# Tuning a minibinder against ribosomal protein bL21

The target is bacterial large ribosomal subunit protein bL21: MAYAIIKTGGRQFRVAEGDTIDVDLVDIDPGKTATFADVLMFADGKDVTHGNPLISGAKVTAEVLEQRKDKKVIAFKYKRRKGYHRTVGHRRKLTRVKIKNISVGAKKAAPKKTDE

The starting design is a 75-residue helical minibinder: EPKWPIEDLAFMYRVLLEDFEGSSKAMRRILEIFYRSGASTRELRRMYEVLERRGFEFRGFTKEQFYEVLEELEQ

The site lies mostly on the target's strands. The binder's first helix covers a hydrophobic patch of target Ile5, Leu40, Met41 and Val48, and also meets target Tyr3, Lys7 and Gln12 to Arg14. Its opening loop and second helix converge on the target stretch from His50 to Pro53.

All structures and binding outcomes here are computed rather than measured. Changes always refer to the binder, and each trial modifies the running best, initially the starting design.

## Trial 1

Q: Binder Asp8 touches target Leu40, forms a salt bridge with Lys7 and hydrogen-bonds to Gln12, while binder Ser37 rests on target His50. Could D8M with S37A weaken the interaction?

A: Yes, weaker binding is predicted, and the variant cannot be placed reliably. Methionine cannot form the salt bridge, a plausible cost, although S37A may contribute.

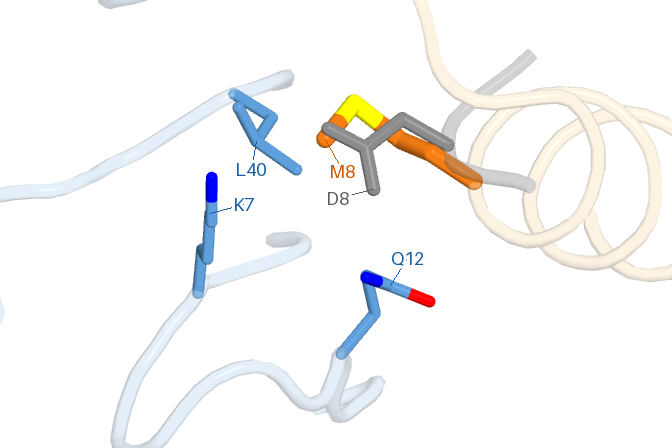
D8M beside target Lys7, Gln12 and Leu40, with the old side chain gray, the new one orange and target residues blue. Here and below, any dashes link polar atoms that lie close in one sampled model; the text follows the consensus of the predictions, so the two can differ.

## Trial 2

Q: On the first helix, binder Glu7 grazes target Gln12, Phe11 lies against target Ile5, Gln12 and Phe13, and Asp19 hydrogen-bonds to target Tyr3. Are E7A, F11Y and D19E together harmful or helpful?

A: Harmful, in the prediction, with the new contacts uncertain. The extra hydroxyl at position 11 or the longer acid at 19 may upset a close fit.

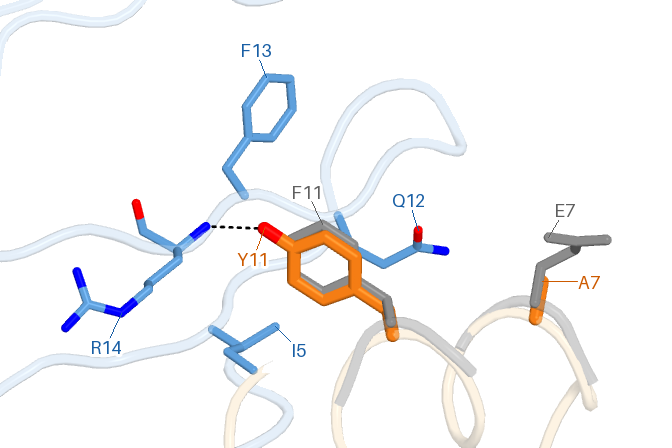
F11Y and E7A with target Ile5, Gln12, Phe13 and Arg14.

## Trial 3

Q: Binder Leu16 sits against target Met41 and Val48, and Phe34 against target His50. Binder Glu7 is peripheral, and Pro2 makes no steady contact. Is the P2I, E7D, L16Y, F34A variant predicted to be the better binder?

A: No, it is predicted to be far worse, with no dependable placement. Tyrosine may crowd the hydrophobic patch, while alanine removes a ring that covers target His50.

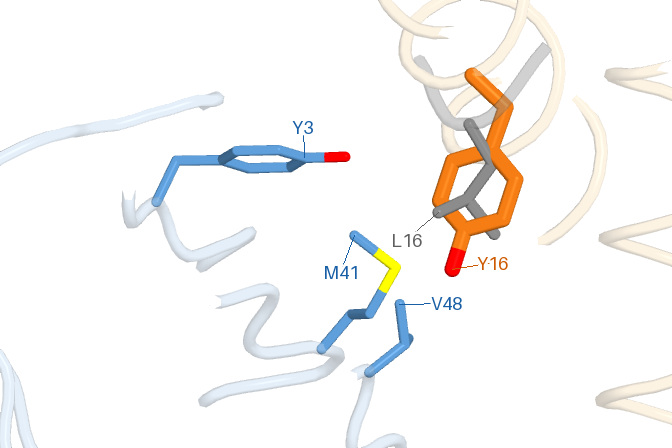
L16Y with target Tyr3, Met41 and Val48.

## Trial 4

Q: Binder Trp4 spans target His50 to Pro53, Asp19 bonds to target Tyr3, and Phe34 and Ser37 meet target His50. Should I expect W4V, D19V, F34T and S37Q to boost binding?

A: No, expect a steep decline. The binding arrangement is unresolved, but trading two aromatic side chains for small branched ones probably sacrifices packing.

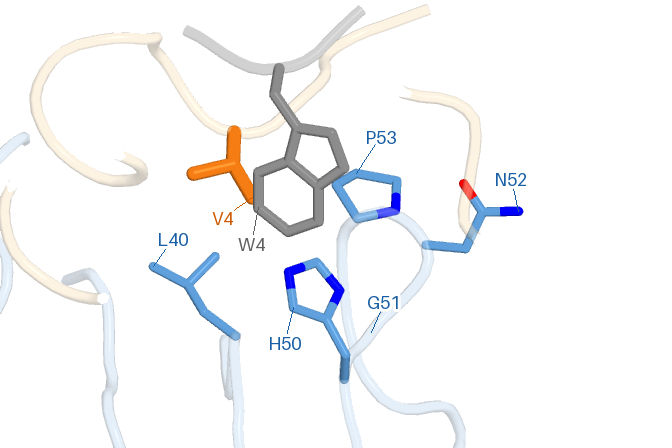
W4V overlaid on the earlier pose, with target Leu40 and His50 to Pro53.

## Trial 5

Q: Binder Pro2 has no lasting contact, whereas Asp19 both touches and hydrogen-bonds to target Tyr3. With P2S and D19V, is binding tightened or loosened?

A: Greatly loosened, by the look of the model, which finds no clear pose. Valine's side chain cannot hydrogen-bond, making D19V the likelier cause, though it is never tested alone.

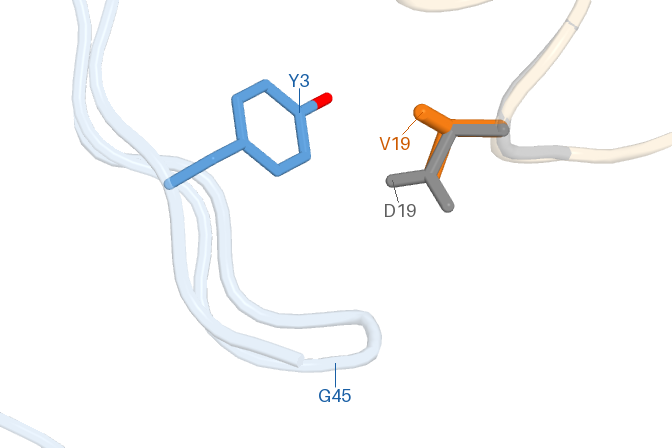
D19V overlaid on the earlier pose, with target Tyr3 and Gly45.

## Trial 6

Q: Binder Trp4 covers target His50 to Pro53, and Met12 reaches target Ile5, Leu40, Met41 and His50. Binder Tyr13 has no steady partner. Is the W4E, M12T, Y13F variant a stronger binder?

A: Yes, it is predicted stronger and becomes the running best. Binder Glu4 touches target Pro53, Thr12 keeps target Ile5 and Met41, and both Glu4 and Ser37 gain hydrogen bonds to target His50. The smaller threonine may leave room for polar partners around that histidine, but the three changes cannot be separated.

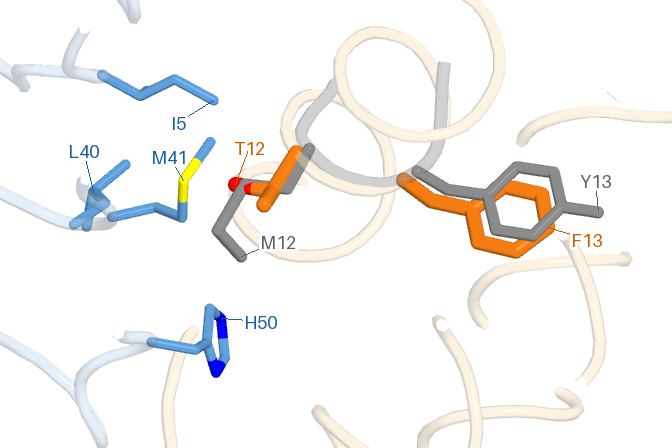
M12T and Y13F with target Ile5, Leu40, Met41 and His50.

## Trial 7

Q: Binder Phe56 and Gly60 are loop residues without steady target contacts. Could F56I with G60S weaken the interaction?

A: Yes, a large loss is predicted, and the pose becomes uncertain. Contacts do not explain it; perhaps the loop needs a backbone shape that favors glycine.

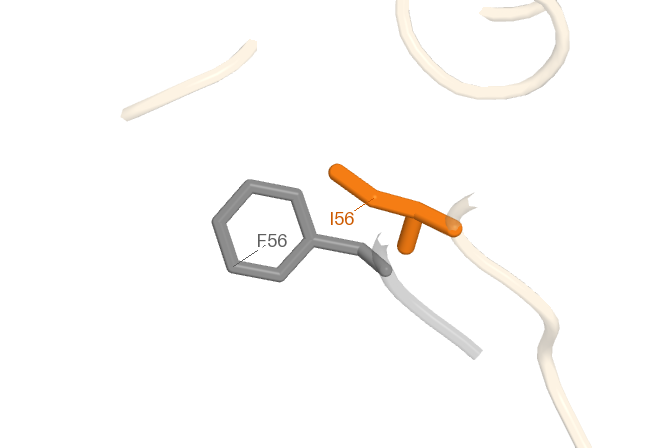
F56I, with no target residue close enough to draw.

## Trial 8

Q: Binder Glu7 skims target Gln12, and Phe11 presses on target Ile5, Gln12 and Phe13. Is E7I with F11L harmful or helpful to the complex?

A: Very harmful, as computed, leaving no trustworthy pose. Leucine is hydrophobic but lacks the flat ring that may suit this strand surface. Losing the charge at position 7 could also matter.

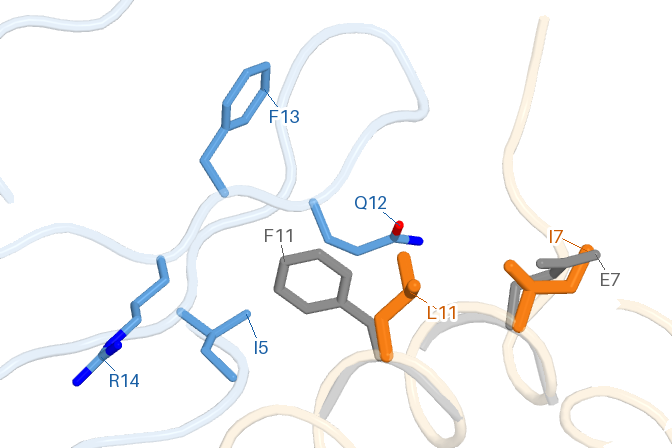
F11L and E7I overlaid on the earlier pose, with target Ile5 and Gln12 to Arg14.

## Trial 9

Q: Binder Asp8 pairs with target Lys7 and Gln12, Val15 nestles among target Tyr3, Ile5 and Arg14, and loop residue Gly38 brushes target Asn52. Is the D8Y, V15M, G38S variant predicted to bind better?

A: No, predicted much worse, and its contacts cannot be assigned. Tyrosine gives up the charge pair, and two larger side chains may hold the first helix off the strands.

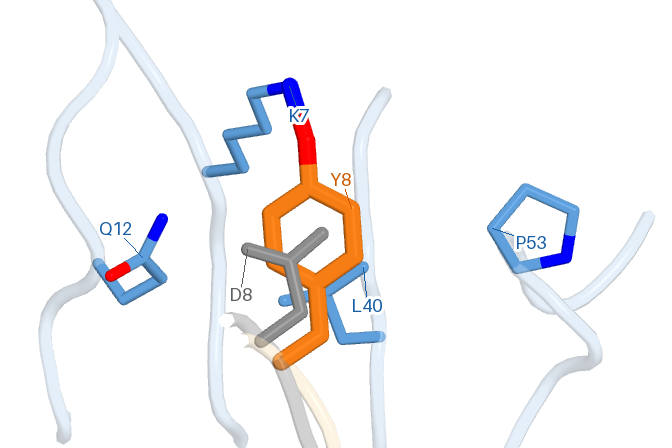
D8Y with target Lys7, Gln12, Leu40 and Pro53.

## Trial 10

Q: Binder Thr12 touches target Ile5 and Met41. Binder Ser37 hydrogen-bonds to target His50 and, through its backbone, to target Asn52. Should I expect T12N with S37I to boost binding?

A: No, expect a sharp decline. The binder shifts: Asn12 keeps only target Ile5, Ile37 meets target Leu40 and His50, and binder Ile33 and Arg36 also settle on that histidine. Binder Asp8 loses target Lys7 and Gln12, suggesting that the added packing is a poor trade for those polar bonds.

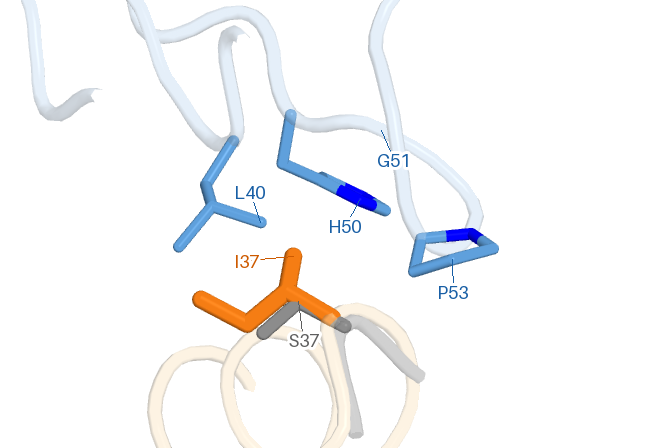
S37I with target Leu40, His50, Gly51 and Pro53, the old binder overlaid on the new pose.

## Trial 11

Q: Neither binder Arg36, on the second helix, nor loop residue Phe56 steadily touches the target. With R36N and F56I, is binding tightened or loosened?

A: Tightened, according to the model, and both changes carry forward. Neither new residue makes a steady contact, so the interface offers no explanation. F56I also appears in trial 7, which casts suspicion on G60S for that loss.

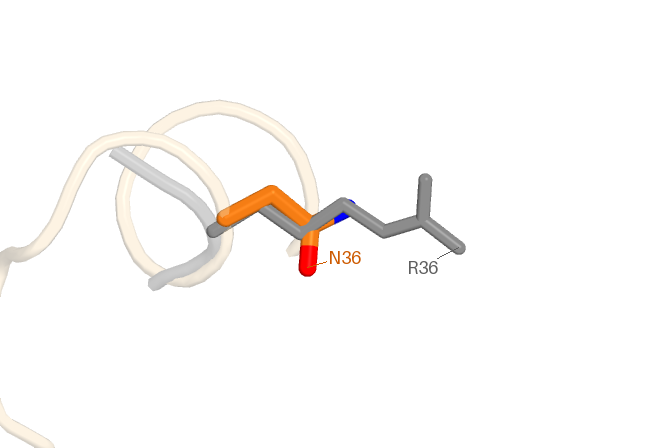
R36N, with no target residue near enough to show.

## Trial 12

Q: Binder Glu7 only just reaches target Gln12, and Phe66, on the fourth helix, has no regular target contact. Is the E7D, F66M variant a stronger binder?

A: No, it is predicted far weaker, with no settled placement. Direct contacts explain little. Aspartate favors helices less than glutamate does, and replacing Phe66 might disturb the binder's own packing.

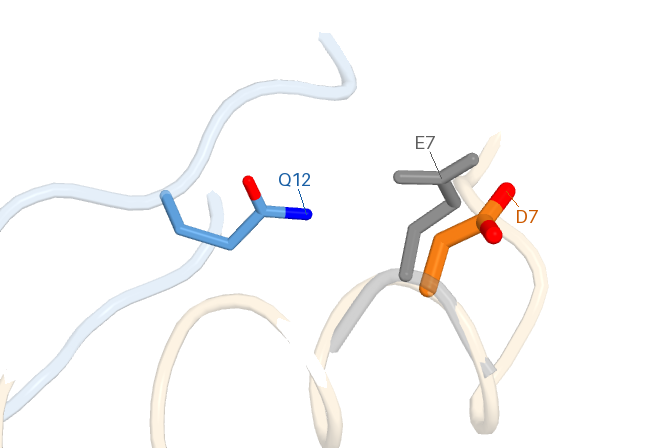
E7D overlaid on the earlier pose, with target Gln12.

## Trial 13

Q: Along the binder's second helix, Arg29 bonds to the backbone of target Lys46, Ile33 touches target Val48, and Phe34 and Ser37 engage target His50. Could R29M, I33M, F34Y and S37N weaken the interaction?

A: Yes, severe weakening is predicted, and no convincing pose emerges. Methionine cannot replace arginine's hydrogen bond, and the larger residues at 34 and 37 may fit the histidine poorly.

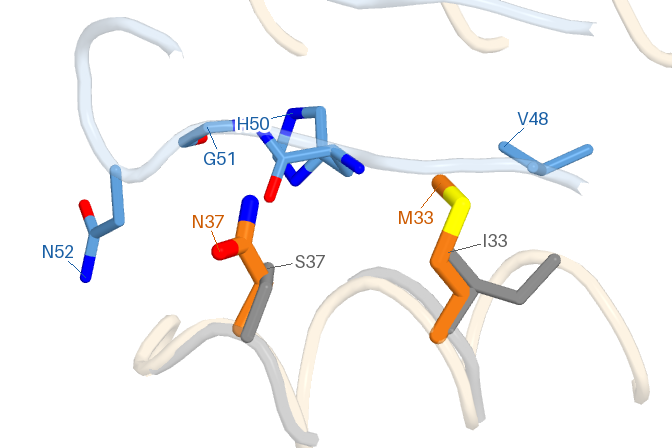
S37N and I33M overlaid on the earlier pose, with target Val48 and His50 to Asn52.

## Trial 14

Q: Binder Phe34 leans on target His50 and Pro5 grazes target Lys7, while binder Glu57 and Phe66 lack steady contacts. Are P5E, F34M, E57R and F66L harmful or helpful?

A: Neither; the prediction is roughly neutral, so the running best stays. Binder Met34 still touches target His50, suggesting that a ring is dispensable here. Binder Glu4 trades target Pro53 for a salt bridge with target Lys7, and Ser37 moves its hydrogen bond to the backbone of target His50.

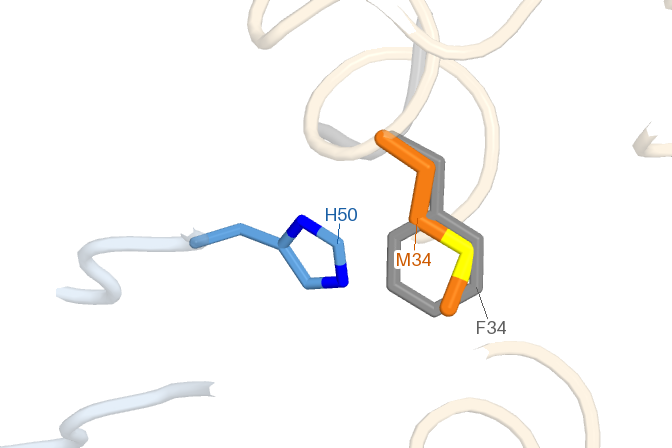
F34M with target His50.

## Trial 15

Q: Binder Asp8, Arg29 and Ser37 make polar links to target Lys7, Lys46 and His50 respectively, and Ile33 rests on target Val48. Is the D8Q, R29D, I33L, S37F variant predicted to be the better binder?

A: No, predicted far worse, with its position on the target in doubt. Removing a salt bridge and two hydrogen-bond donors at once probably leaves too little to orient the helices.

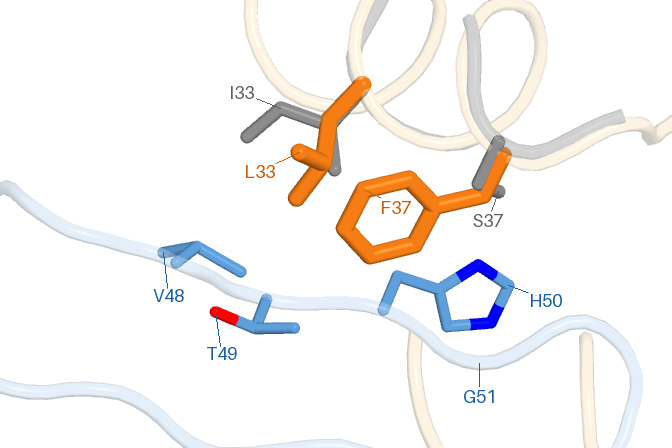
S37F and I33L overlaid on the earlier pose, with target Val48 to Gly51.

## Trial 16

Q: Binder Phe11 covers target Ile5, Gln12 and Phe13, Arg29 holds the backbone of target Lys46, and Ile33 meets target Val48. Should I expect F11Y, R29L and I33Y to boost binding?

A: No, expect a large drop. Without a reliable pose, the lost arginine bond, extra bulk at 33 and added hydroxyl at 11 all remain possible causes.

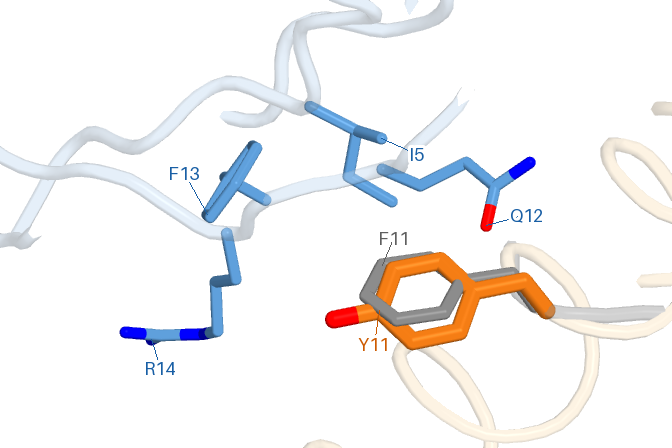
F11Y overlaid on the earlier pose, with target Ile5 and Gln12 to Arg14.

## Trial 17

Q: Binder Glu4 touches target Pro53. Binder Glu21, in a loop, and Glu43 and Val50, on the third helix, make no steady contact. With E4Y, E21G, E43I and V50T, is binding tightened or loosened?

A: Greatly tightened, in the prediction, and this becomes the running best. Binder Tyr4 lies against target His50, Asn52 and Pro53, hydrogen-bonding to Asn52 and the Gly51 backbone. Binder Lys3 also gains target Pro53. A ring with a polar tip seems to suit this loop, although the other changes may share the credit.

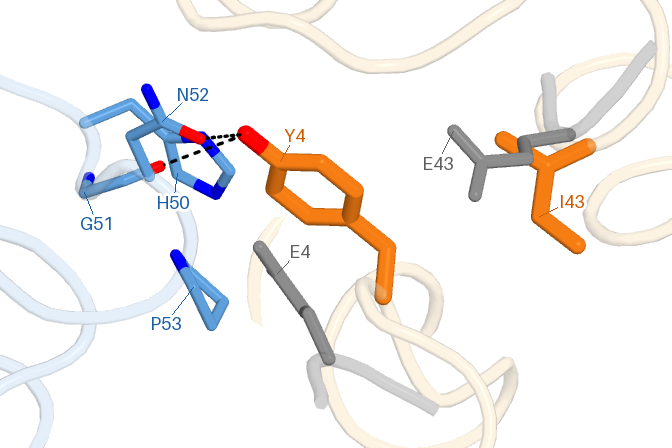
E4Y and E43I, with target His50, Gly51, Asn52 and Pro53.

## Trial 18

Q: Binder Lys3 and Tyr4 grip the target loop around Asn52, Thr12 touches target Ile5 and Met41, and Phe20 meets target Val48. Is the K3E, Y4E, T12F, F20M variant a stronger binder?

A: No, it is computed to be much weaker, and its contacts are unclear. Two glutamates probably undo the hold on the loop, and phenylalanine may be too bulky at position 12.

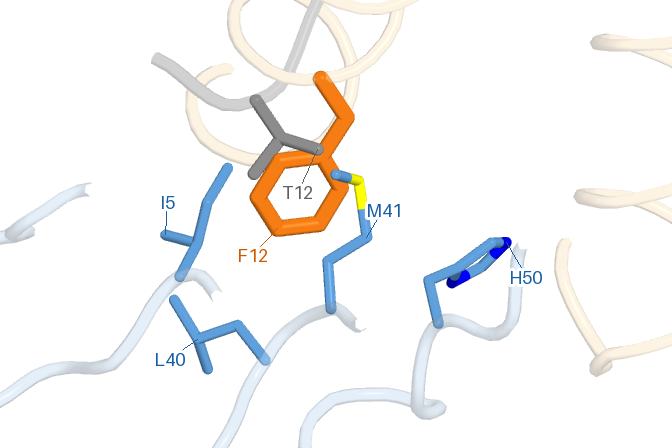
T12F with target Ile5, Leu40, Met41 and His50.

## Trial 19

Q: Binder Glu1 brushes target Lys7, Phe11 sits on target Ile5, Gln12 and Phe13, and Ile33 touches target Val48 and His50. Could E1Q, F11Y and I33Q weaken the interaction?

A: Yes, a large loss is predicted. Binder Tyr11 keeps the ring's contacts and adds a hydrogen bond to the backbone of target Arg14. However, binder Gln33 retains only target Val48, Ser37 loses its bond to target His50, and Lys3 leaves target Pro53. These losses may outweigh the new bond.

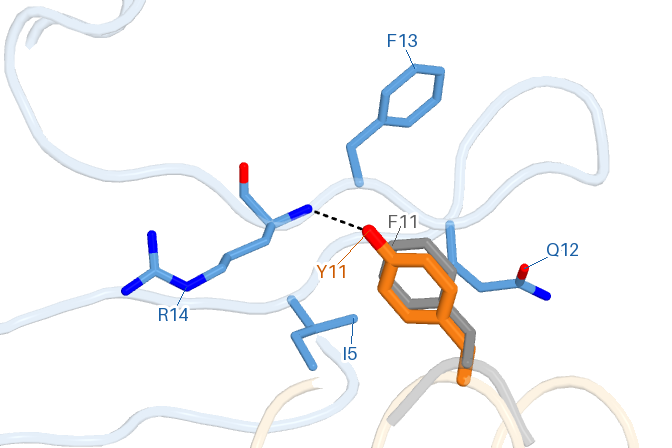
F11Y with target Ile5, Gln12, Phe13 and Arg14.

## What this target wants

The overall best comes from trial 17 and is predicted to bind far better than the start. It carries W4Y, M12T, Y13F, E21G, R36N, E43I, V50T and F56I: EPKYPIEDLAFTFRVLLEDFGGSSKAMRRILEIFYNSGASTRILRRMYETLERRGIEFRGFTKEQFYEVLEELEQ

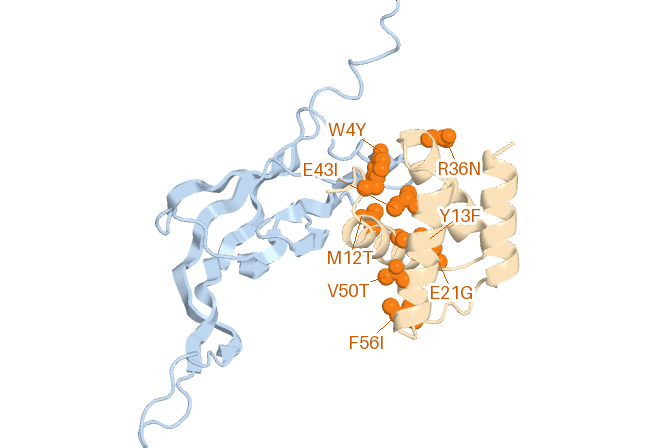
The final complex, with the target pale blue, the binder pale orange and side chains that differ from the start as orange spheres.

The predictions favor a first helix with a hydrophobic face between two short acids: binder Asp8 for target Lys7 and Gln12, and binder Asp19 for target Tyr3. Between them, the binder's aromatic Phe11, compact Thr12 and Val15, and aliphatic Leu16 cover the strands, with Phe20 extending the face to target Val48.

Around target His50 and its adjoining loop, they favor a hydrogen-bonding aromatic at binder position 4, supported by Lys3, along with a small serine at 37, isoleucine at 33 and a sizeable hydrophobic residue at 34. Binder Arg29 supplies a donor for the target backbone.

The predictions discourage replacing either aspartate, enlarging Ser37 or crowding the first helix. Every variant with tyrosine or leucine at position 11 also fares worse. Since all changes come in groups, these preferences remain inferences, and positions away from the interface can move predicted binding in either direction.